Biochemist: Our target is a cupin domain-containing protein from an unclassified Streptomyces: MAGLVRKNFDSADETRPFRDGTGRLDLLMTNGGPVGRAVFEPGWHWTEHVGPLVGTDRCTAAHTAYMVSGRMKIVMDDGESTEYAAGDFMEVAPGHDAWVVGDEACVVLDWTGFGDYAKPRSG

The starting design is an antibody Fv: VH: QVHLVQSGAEVKEPGSSVTVSCKASGGSFSIAFYSWVRQAPGQGLEWMGGILTKFGTATSAQRFQGRVTFTADESTTTVYMDLSSLRSDDTAVYYCAREDFDLWVLVLVPPQPGLRSWGQGTLVTVSS VL: EIVMTQSPATLSLSSGERATLSCRASRSVSNFLAWYQQKPGQAPRLLIYDASKRATGFSARFAGSGSGTEFTLTISSLQSEDSAIYYCQQDNGLLHYTFGQGTKVEIK

Structure prediction before any mutation:
């Protein structure tokens, strides 16, 4: 394992376009696991673009992420809501909907695929 | 690296039903789309449909709607295709094939697109 | 349903020649197009994904290109092990795929 890792999302190890054309996920493979940069285009809405694939009308996963740019509205099942903007850190419990606000793309950094942070996976 | 092992060959009467199983090993039973693809003797590949595991979302090609059902059993890491009202032109090799998906913040994407793991195929013969 | 049409049905060429296989979609599939190689008695094997990205284990002699409705698979210098049937497949639909009918490549 190299002691220093330097990578850039503009030269990502993998890029995954969303099949509906509403964005993409850029991935960096690091010593601690993959790190993502998600780009959500205007008009992206979870219940429209993800819910039908998974057969639910609400996201059931917890998320932690950092807002790089753009705006995103998140609404919880209990009606609690907030709008995230550039510079915000996001912690979102299961049971939410989300959509891009405005006419600019929403760019988010995501460590969800980062297993236990800075720890090897155990069985 | 996921290995798909299918159930053995079947000989069936017209009008009956068949179930083909596809057991995944060598990896976790993660979010994956299992497609079923058949190939009649001397013919091309025909996508029948599939099931997205963990969510249970199934989809089928229009020509099989009403005759095909896809299910999954997480406890055994196995997916199933049930085809009913069999007729002689259903004689084919039936393949299962798998495409992985990852759930990232607010998005479900395949980390590597394409049907990358294929079972060995199951010959179903419908007698005339 | 998106219909995938391949041509030619059979391509018979000498070793070392360049093979060009065509695949046309009935409506745009963007770049969500895969190619598979199938040898006799075997399951298909993923060759190309996202129209132009080569799967692990295939040489650079295989190249995919195209977008929208027109796609091409090129084999730059045919070898005996390339004799197979090649299928295109769209994965633009949300979990709703279709295959082309196949192009058989034969070495004379």
């Amino acid at each position: 394992m190299a002691g220093l890792v330097r990578k850039n999302f503009d030269s990502a190890d993998e890029t995954r376009p969303f099949r509906d054309g509403t964005g993409r996920l850029d991935l960096l493979m690091t010593n601690g696991g993959p790190v993502g940069r998600a780009v959500f285009e205007p008009g992206w809405h979870w219940t429209e673009h993800v819910g039908p694939l998974v057969g639910t009308d609400r996201c059931t996963a917890a998320h932690t992420a950092y807002m790089v740019s753009g705006r995103m509205k998140i609404v919880m099942d209990d009606g609690e809501s907030t709008e995230y903007a550039a510079g915000d850190f996001m912690e979102v419990a299961p049971g939410h909907d989300a959509w891009v606000v405005g006419d600019e793309a929403c760019v988010v950094l995501d460590w969800t695929g980062f297993g236990d942070y800075a720890k090897p996976r155990s069985g | 690296q996921v290995h798909l092992v299918q159930s053995g060959a079947e000989v069936k009467e017209p009008g009956s039903s068949v179930t083909v199983s596809c057991k995944a090993s060598g990896g976790s039973f993660s979010i994956a789309f299992y497609s079923w693809v058949r190939q009649a003797p001397g013919q091309g590949l025909e996508w029948m449909g599939g099931i997205l595991t963990k969510f249970g979302t199934a989809t089928s090609a229009q020509r099989f709607q009403g005759r095909v059902t896809f299910t999954a059993d997480e406890s055994t890491t196995t997916v199933y295709m049930d085809l009913s009202s069999l007729r002689s032109d259903d004689t084919a090799v039936y393949y299962c094939a798998r495409e992985d998906f990852d759930l990232w913040v607010l998005v479900l994407v395949p980390p590597q697109p394409g049907l990358r793991s294929w079972g060995q195929g199951t010959l179903v013969t419908v007698s005339s | 349903e998106i219909v995938m049409t391949q041509s030619p049905a059979t391509l018979s060429l000498s070793s070392g020649e360049r093979a060009t296989l065509s695949c046309r979609a009935s409506r745009s599939v963007s770049n969500f197009l895969a190619w598979y190689q199938q040898k006799p008695g075997q399951a298909p094997r993923l060759l190309i994904y996202d129209a132009s990205k080569r799967a692990t284990g295939f040489s650079a002699r295989f190249a995919g290109s195209g977008s929208g409705t027109e796609f091409t698979l090129t084999i730059s210098s045919l070898q005996s092990e390339d004799s197979a049937i090649y299928y295109c497949q769209q994965d633009n639909g949300l979990l709703h795929y279709t295959f082309g009918q196949g192009t058989k490549v034969e070495i004379k």

How does it sit?

Structural biologist: All structures and binding changes here are computed predictions, not observations. Numbering is sequential along each chain; HC and LC mark the antibody's heavy and light chains, and unprefixed residues are the target's.

CDR-H3 lays HC W104, V105 and L106 against a largely hydrophobic surface built mostly from strands. CDR-H2 and CDR-L3 meet the target's helical V54 and L53, respectively, while its loop residue R19 forms salt bridges with HC E99 and LC D91. This design is our first reference.

Biochemist: What does HC E99W/V109K do?

Structural biologist: Predicted affinity decreases. The substitutions remove a salt bridge to R19 and put a charge where valine meets F18. Either could be costly, but the variant has no reliable pose to inspect.

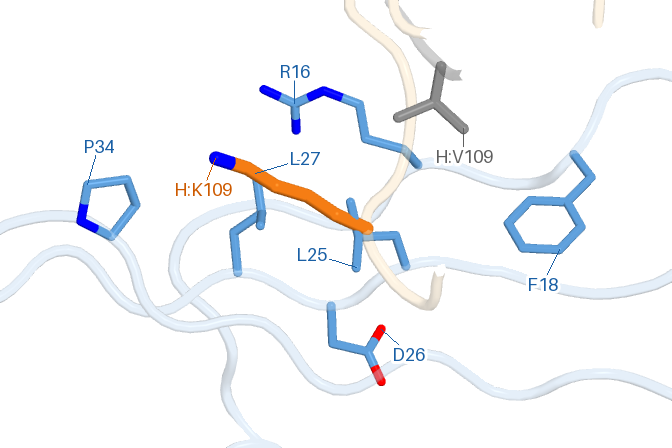
HC V109K overlaid on the reference pose near R16, F18 and L25, with the old side chain gray, the new orange and target residues blue. In every panel, a dashed line is a polar contact in that particular model; the text counts only contacts that most of the models share.

Biochemist: And HC T57N/V105F?

Structural biologist: It is predicted to boost binding greatly and becomes the reference. In CDR-H2, asparagine trades threonine's hydrogen bond to the V54 backbone for bonds to those of P52 and L53. HC F105 keeps valine's contacts with H63, A65 and D110 and also reaches F40, M72, M90 and V108. The ring plausibly fills spare hydrophobic space, though this round cannot apportion the credit.

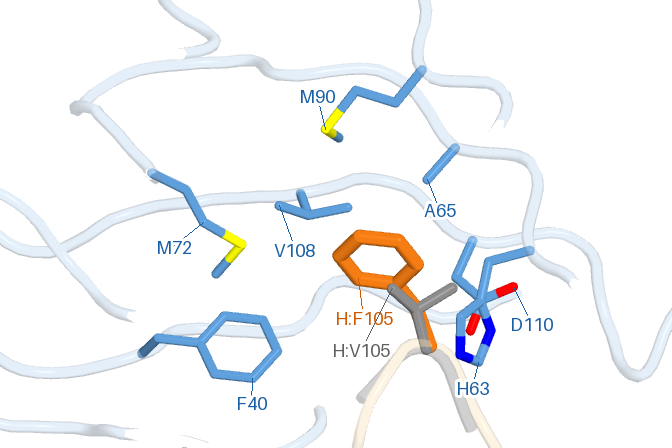
HC V105F among F40, H63, M72, M90 and V108.

Biochemist: How does HC W104K/V109W fare?

Structural biologist: Predicted affinity is essentially unchanged, so the reference stays. Lysine leaves tryptophan's broad patch, including L25 and L27, and hydrogen-bonds to the T112 backbone. Meanwhile HC 109 exchanges F18 for L25 and L27, perhaps compensating. The pose shifts, and HC F105 loses F40, H63 and A65.

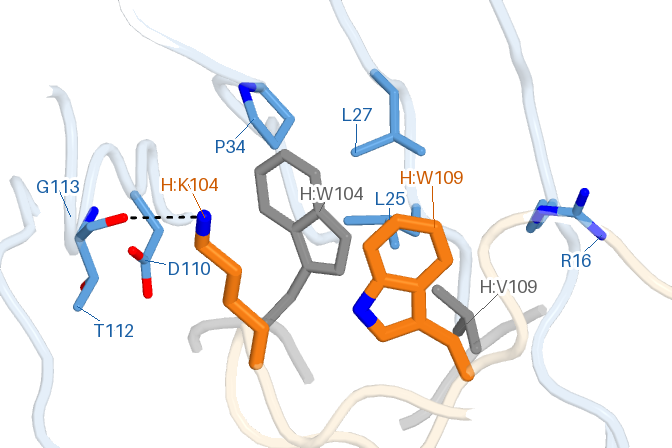
HC W104K/V109W with L25, L27, P34 and T112.

Biochemist: What about HC L106F/V109T?

Structural biologist: That pair is predicted to diminish binding. Phenylalanine retains leucine's aromatic neighbours F40, W44 and W46 and adds C59, I74 and H96. Threonine gives up F18 for a hydrogen bond to R16. Crowding or the lost hydrophobic contact might outweigh those additions.

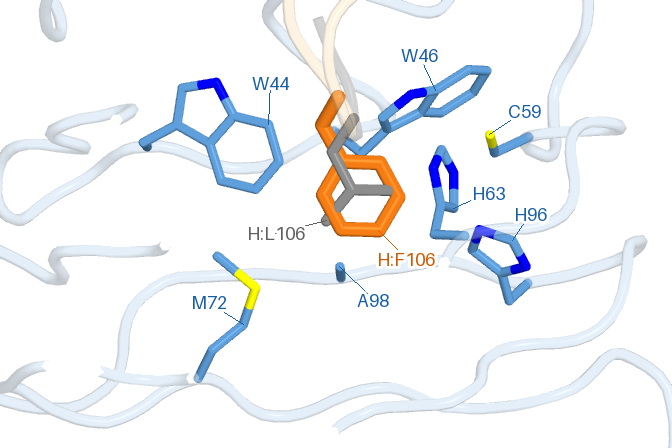
HC L106F amid W44, W46, C59 and H96.

Biochemist: And HC I31W/P111D?

Structural biologist: Predicted affinity decreases. HC 31, in CDR-H1, makes no lasting contact either way. Aspartate keeps proline's backbone hydrogen bond to R16 and adds a salt bridge, and HC D102 pairs with K119, but HC N57 loses its bond to P52. Giving up proline's rigidity may cost more than the charge pairs return.

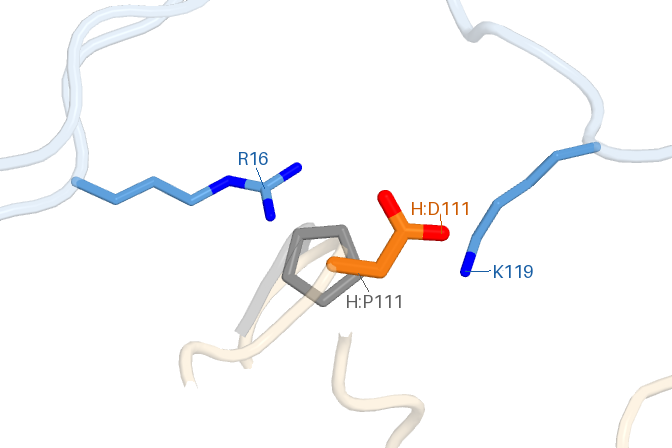
HC P111D with R16 and K119.

Biochemist: What happens with HC N57T/F105K?

Structural biologist: Predicted affinity decreases sharply, and no dependable pose emerges. Threonine merely restores the starting residue, albeit removing the asparagine that bonds to P52 and L53. Lysine is the likelier culprit, since burying a charge in phenylalanine's hydrophobic pocket is expensive.

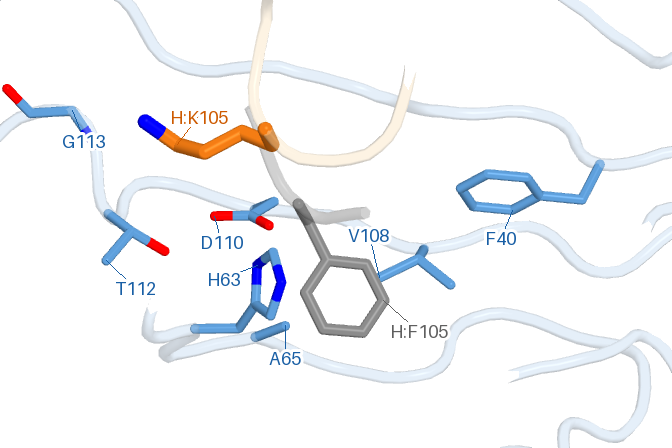
HC F105K near F40, H63, V108 and D110.

Biochemist: And HC P111S with LC D50V?

Structural biologist: Predicted binding holds level, and neither is kept. Serine preserves the backbone hydrogen bond to R16, while valine removes a CDR-L2 salt bridge to it. Neither that bridge nor proline seems essential, which weakens the rigidity explanation for HC P111D.

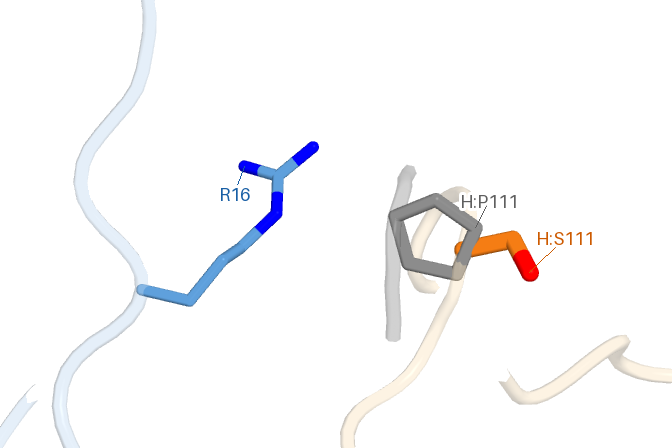
HC P111S beside R16.

Biochemist: What comes of HC F105I/V107I?

Structural biologist: A large decrease in predicted affinity. HC I105 keeps the backbone bond to D110 but no longer reaches F40, M72 or M90. HC I107 adds L25 and F40 to valine's contact with F18, apparently too little to replace the ring.

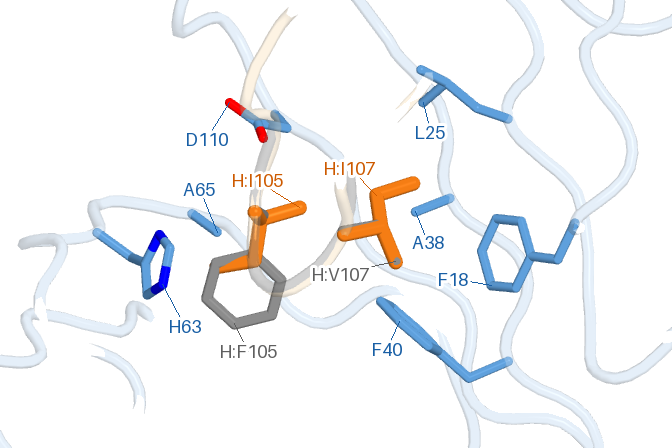
HC F105I/V107I with F18, L25, F40 and D110.

Biochemist: And HC N57I/F105L?

Structural biologist: It is predicted to diminish binding severely. The pose is too uncertain to read, but isoleucine cannot make asparagine's side-chain hydrogen bonds, and leucine is smaller than phenylalanine. Hydrophobicity alone may not suffice at HC 105.

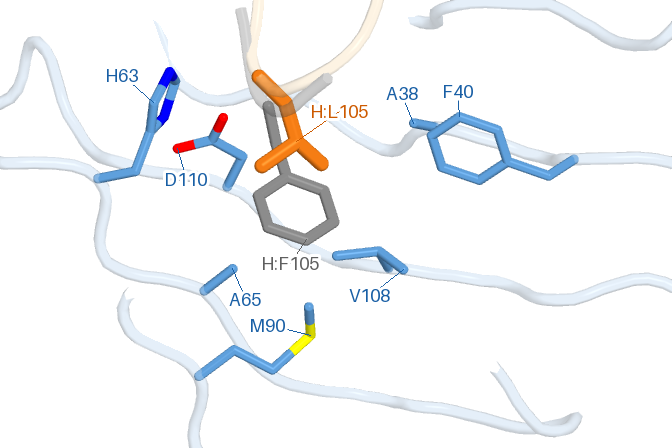
HC F105L near F40, H63, M90 and V108.

Biochemist: How about HC S30G with LC N92Q?

Structural biologist: Predicted affinity increases, making this the reference. In CDR-L3, asparagine only grazes R19 and D20, whereas the longer glutamine hydrogen-bonds to the R19 backbone. LC L94 also trades P52 for R19. HC 30 has no persistent contact before or after, though glycine could alter how CDR-H1 bends.

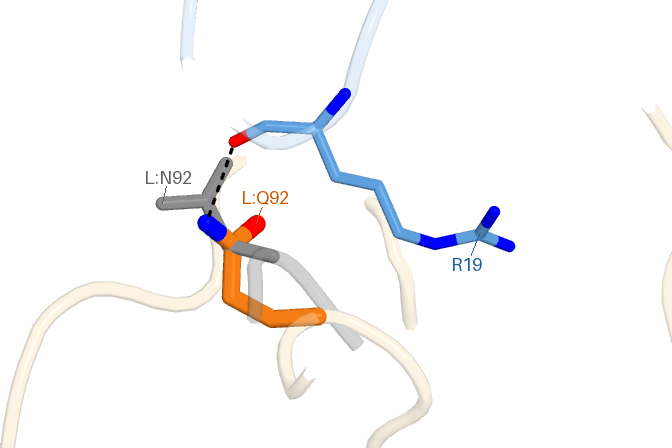
LC N92Q beside R19.

Biochemist: And LC N31I/Q92N?

Structural biologist: This is predicted to boost binding and is carried forward as the reference. Isoleucine brings a previously unengaged CDR-L1 position into faint contact with P17, while the reversion surrenders glutamine's hydrogen bond. LC F32 gains F18, LC D91 settles against R19, and HC E99 regains its salt bridge there. A better fit around that target loop may be responsible, and glutamine's bond appears dispensable.

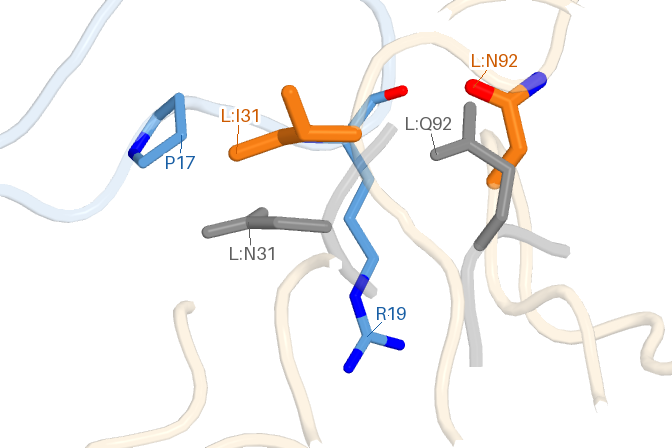
LC N31I/Q92N with P17 and R19.

Biochemist: What does HC W104L with LC S30Y do?

Structural biologist: Predicted affinity decreases steeply. Tryptophan spans L25, L27, P34, V35, G36 and D110; leucine reaches only L25. LC 30 stays unengaged, so losing the broad ring is the probable cause, this time without a tryptophan at HC 109 to compensate.

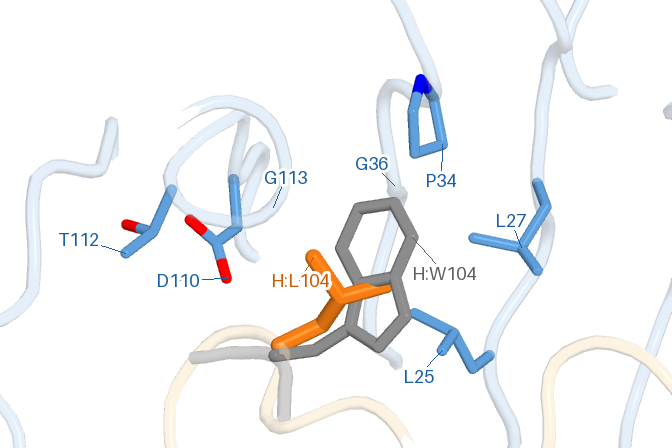
HC W104L near L25, L27, P34 and D110.

Biochemist: And HC S28T/A32S?

Structural biologist: Predicted affinity stays about the same, as befits conservative CDR-H1 substitutions with no stable target contact before or after. The reference stands.

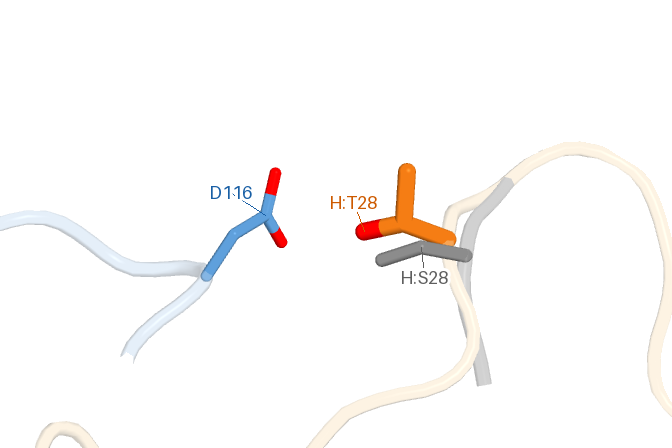
HC S28T with D116.

Biochemist: How does HC L103F/V109L compare?

Structural biologist: It is predicted to diminish binding. Where leucine skims A61, HC F103 lies against C59, A61 and F114, with a backbone hydrogen bond to F114. HC L109 keeps F18 and adds L25. LC G93 loses its backbone bond to R19, but the contacts do not clearly explain the decline.

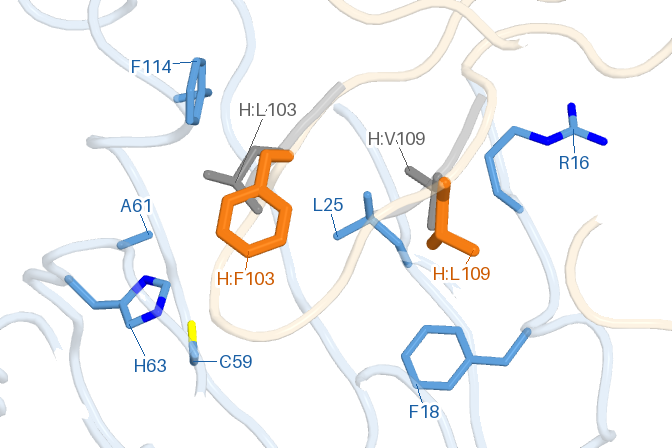
HC L103F/V109L with F18, L25, C59, A61 and F114.

Biochemist: And HC L108Y with LC N92L?

Structural biologist: Predicted affinity decreases. Tyrosine turns a glancing contact with V54 into fuller contact with V50 and V54, while LC 92 remains marginal. However, LC F32 loses F18 and LC G93 loses its bond to R19. Loosening that loop may outweigh the gain on the helix.

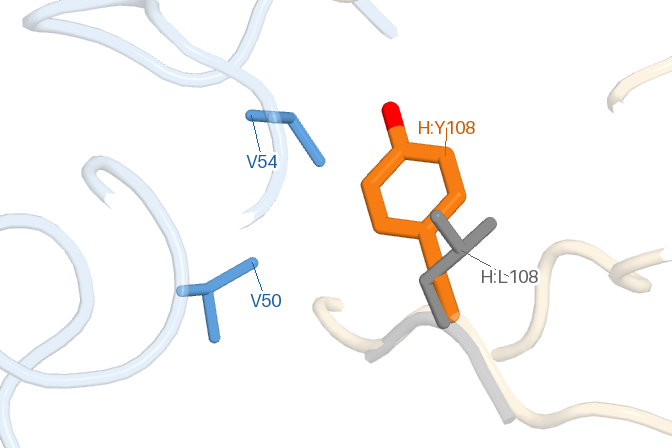
HC L108Y beside V50 and V54.

Biochemist: What about HC L106G with LC S30Y?

Structural biologist: The pair is predicted to diminish binding greatly. Glycine makes a backbone hydrogen bond to W46 but vacates leucine's place among F40, W44, W46, H63, M72 and A98. LC 30, previously out of contact, only brushes R19 and D20, so the emptied pocket is the likelier cause.

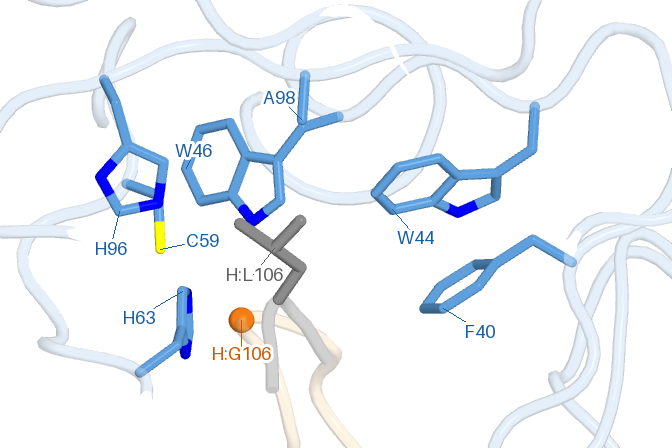
HC L106G amid F40, W44, W46, H63 and A98.

Biochemist: Which design comes out best overall?

Structural biologist: The one carrying HC S30G/T57N/V105F and LC N31I, with a confidently modelled interface and predicted affinity far above the start: VH: QVHLVQSGAEVKEPGSSVTVSCKASGGSFGIAFYSWVRQAPGQGLEWMGGILTKFGNATSAQRFQGRVTFTADESTTTVYMDLSSLRSDDTAVYYCAREDFDLWFLVLVPPQPGLRSWGQGTLVTVSS VL: EIVMTQSPATLSLSSGERATLSCRASRSVSIFLAWYQQKPGQAPRLLIYDASKRATGFSARFAGSGSGTEFTLTISSLQSEDSAIYYCQQDNGLLHYTFGQGTKVEIK

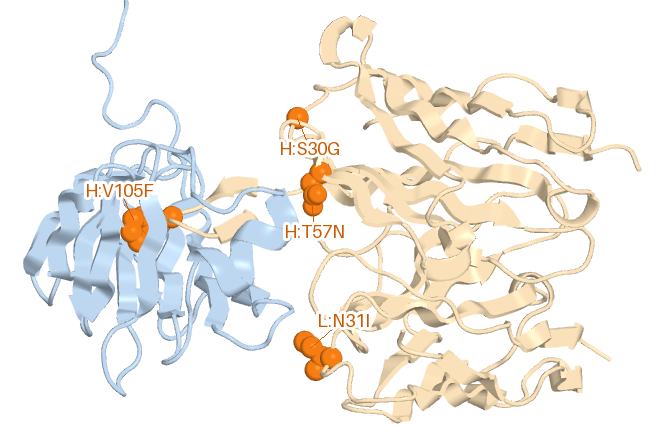
The final complex, target pale blue and binder pale orange, with side chains that differ from the start as orange spheres.

Biochemist: So what does this target want from a binder?

Structural biologist: The predictions favor a well-fitted hydrophobic CDR-H3: tryptophan at HC 104 across L25 and L27, phenylalanine at HC 105 reaching F40, M72 and M90, and leucine at HC 106 against W44 and W46. Valines at HC 107 and 109 cover F18.

Around that core, they favor asparagine at HC 57 bonding to the helix backbone, and a close hold on the target's P17 to R19. That hold comes from aromatic LC F32, acidic HC E99 and LC D91, and hydrogen bonds from LC Y97 and the LC G93 backbone, with LC I31 at the edge.

They disfavor shrinking the core side chains, putting a charge at HC 105, or loosening the network around R19. Extra bulk or salt bridges do not reliably help. Because the substitutions come in pairs, these preferences for individual positions remain inferences.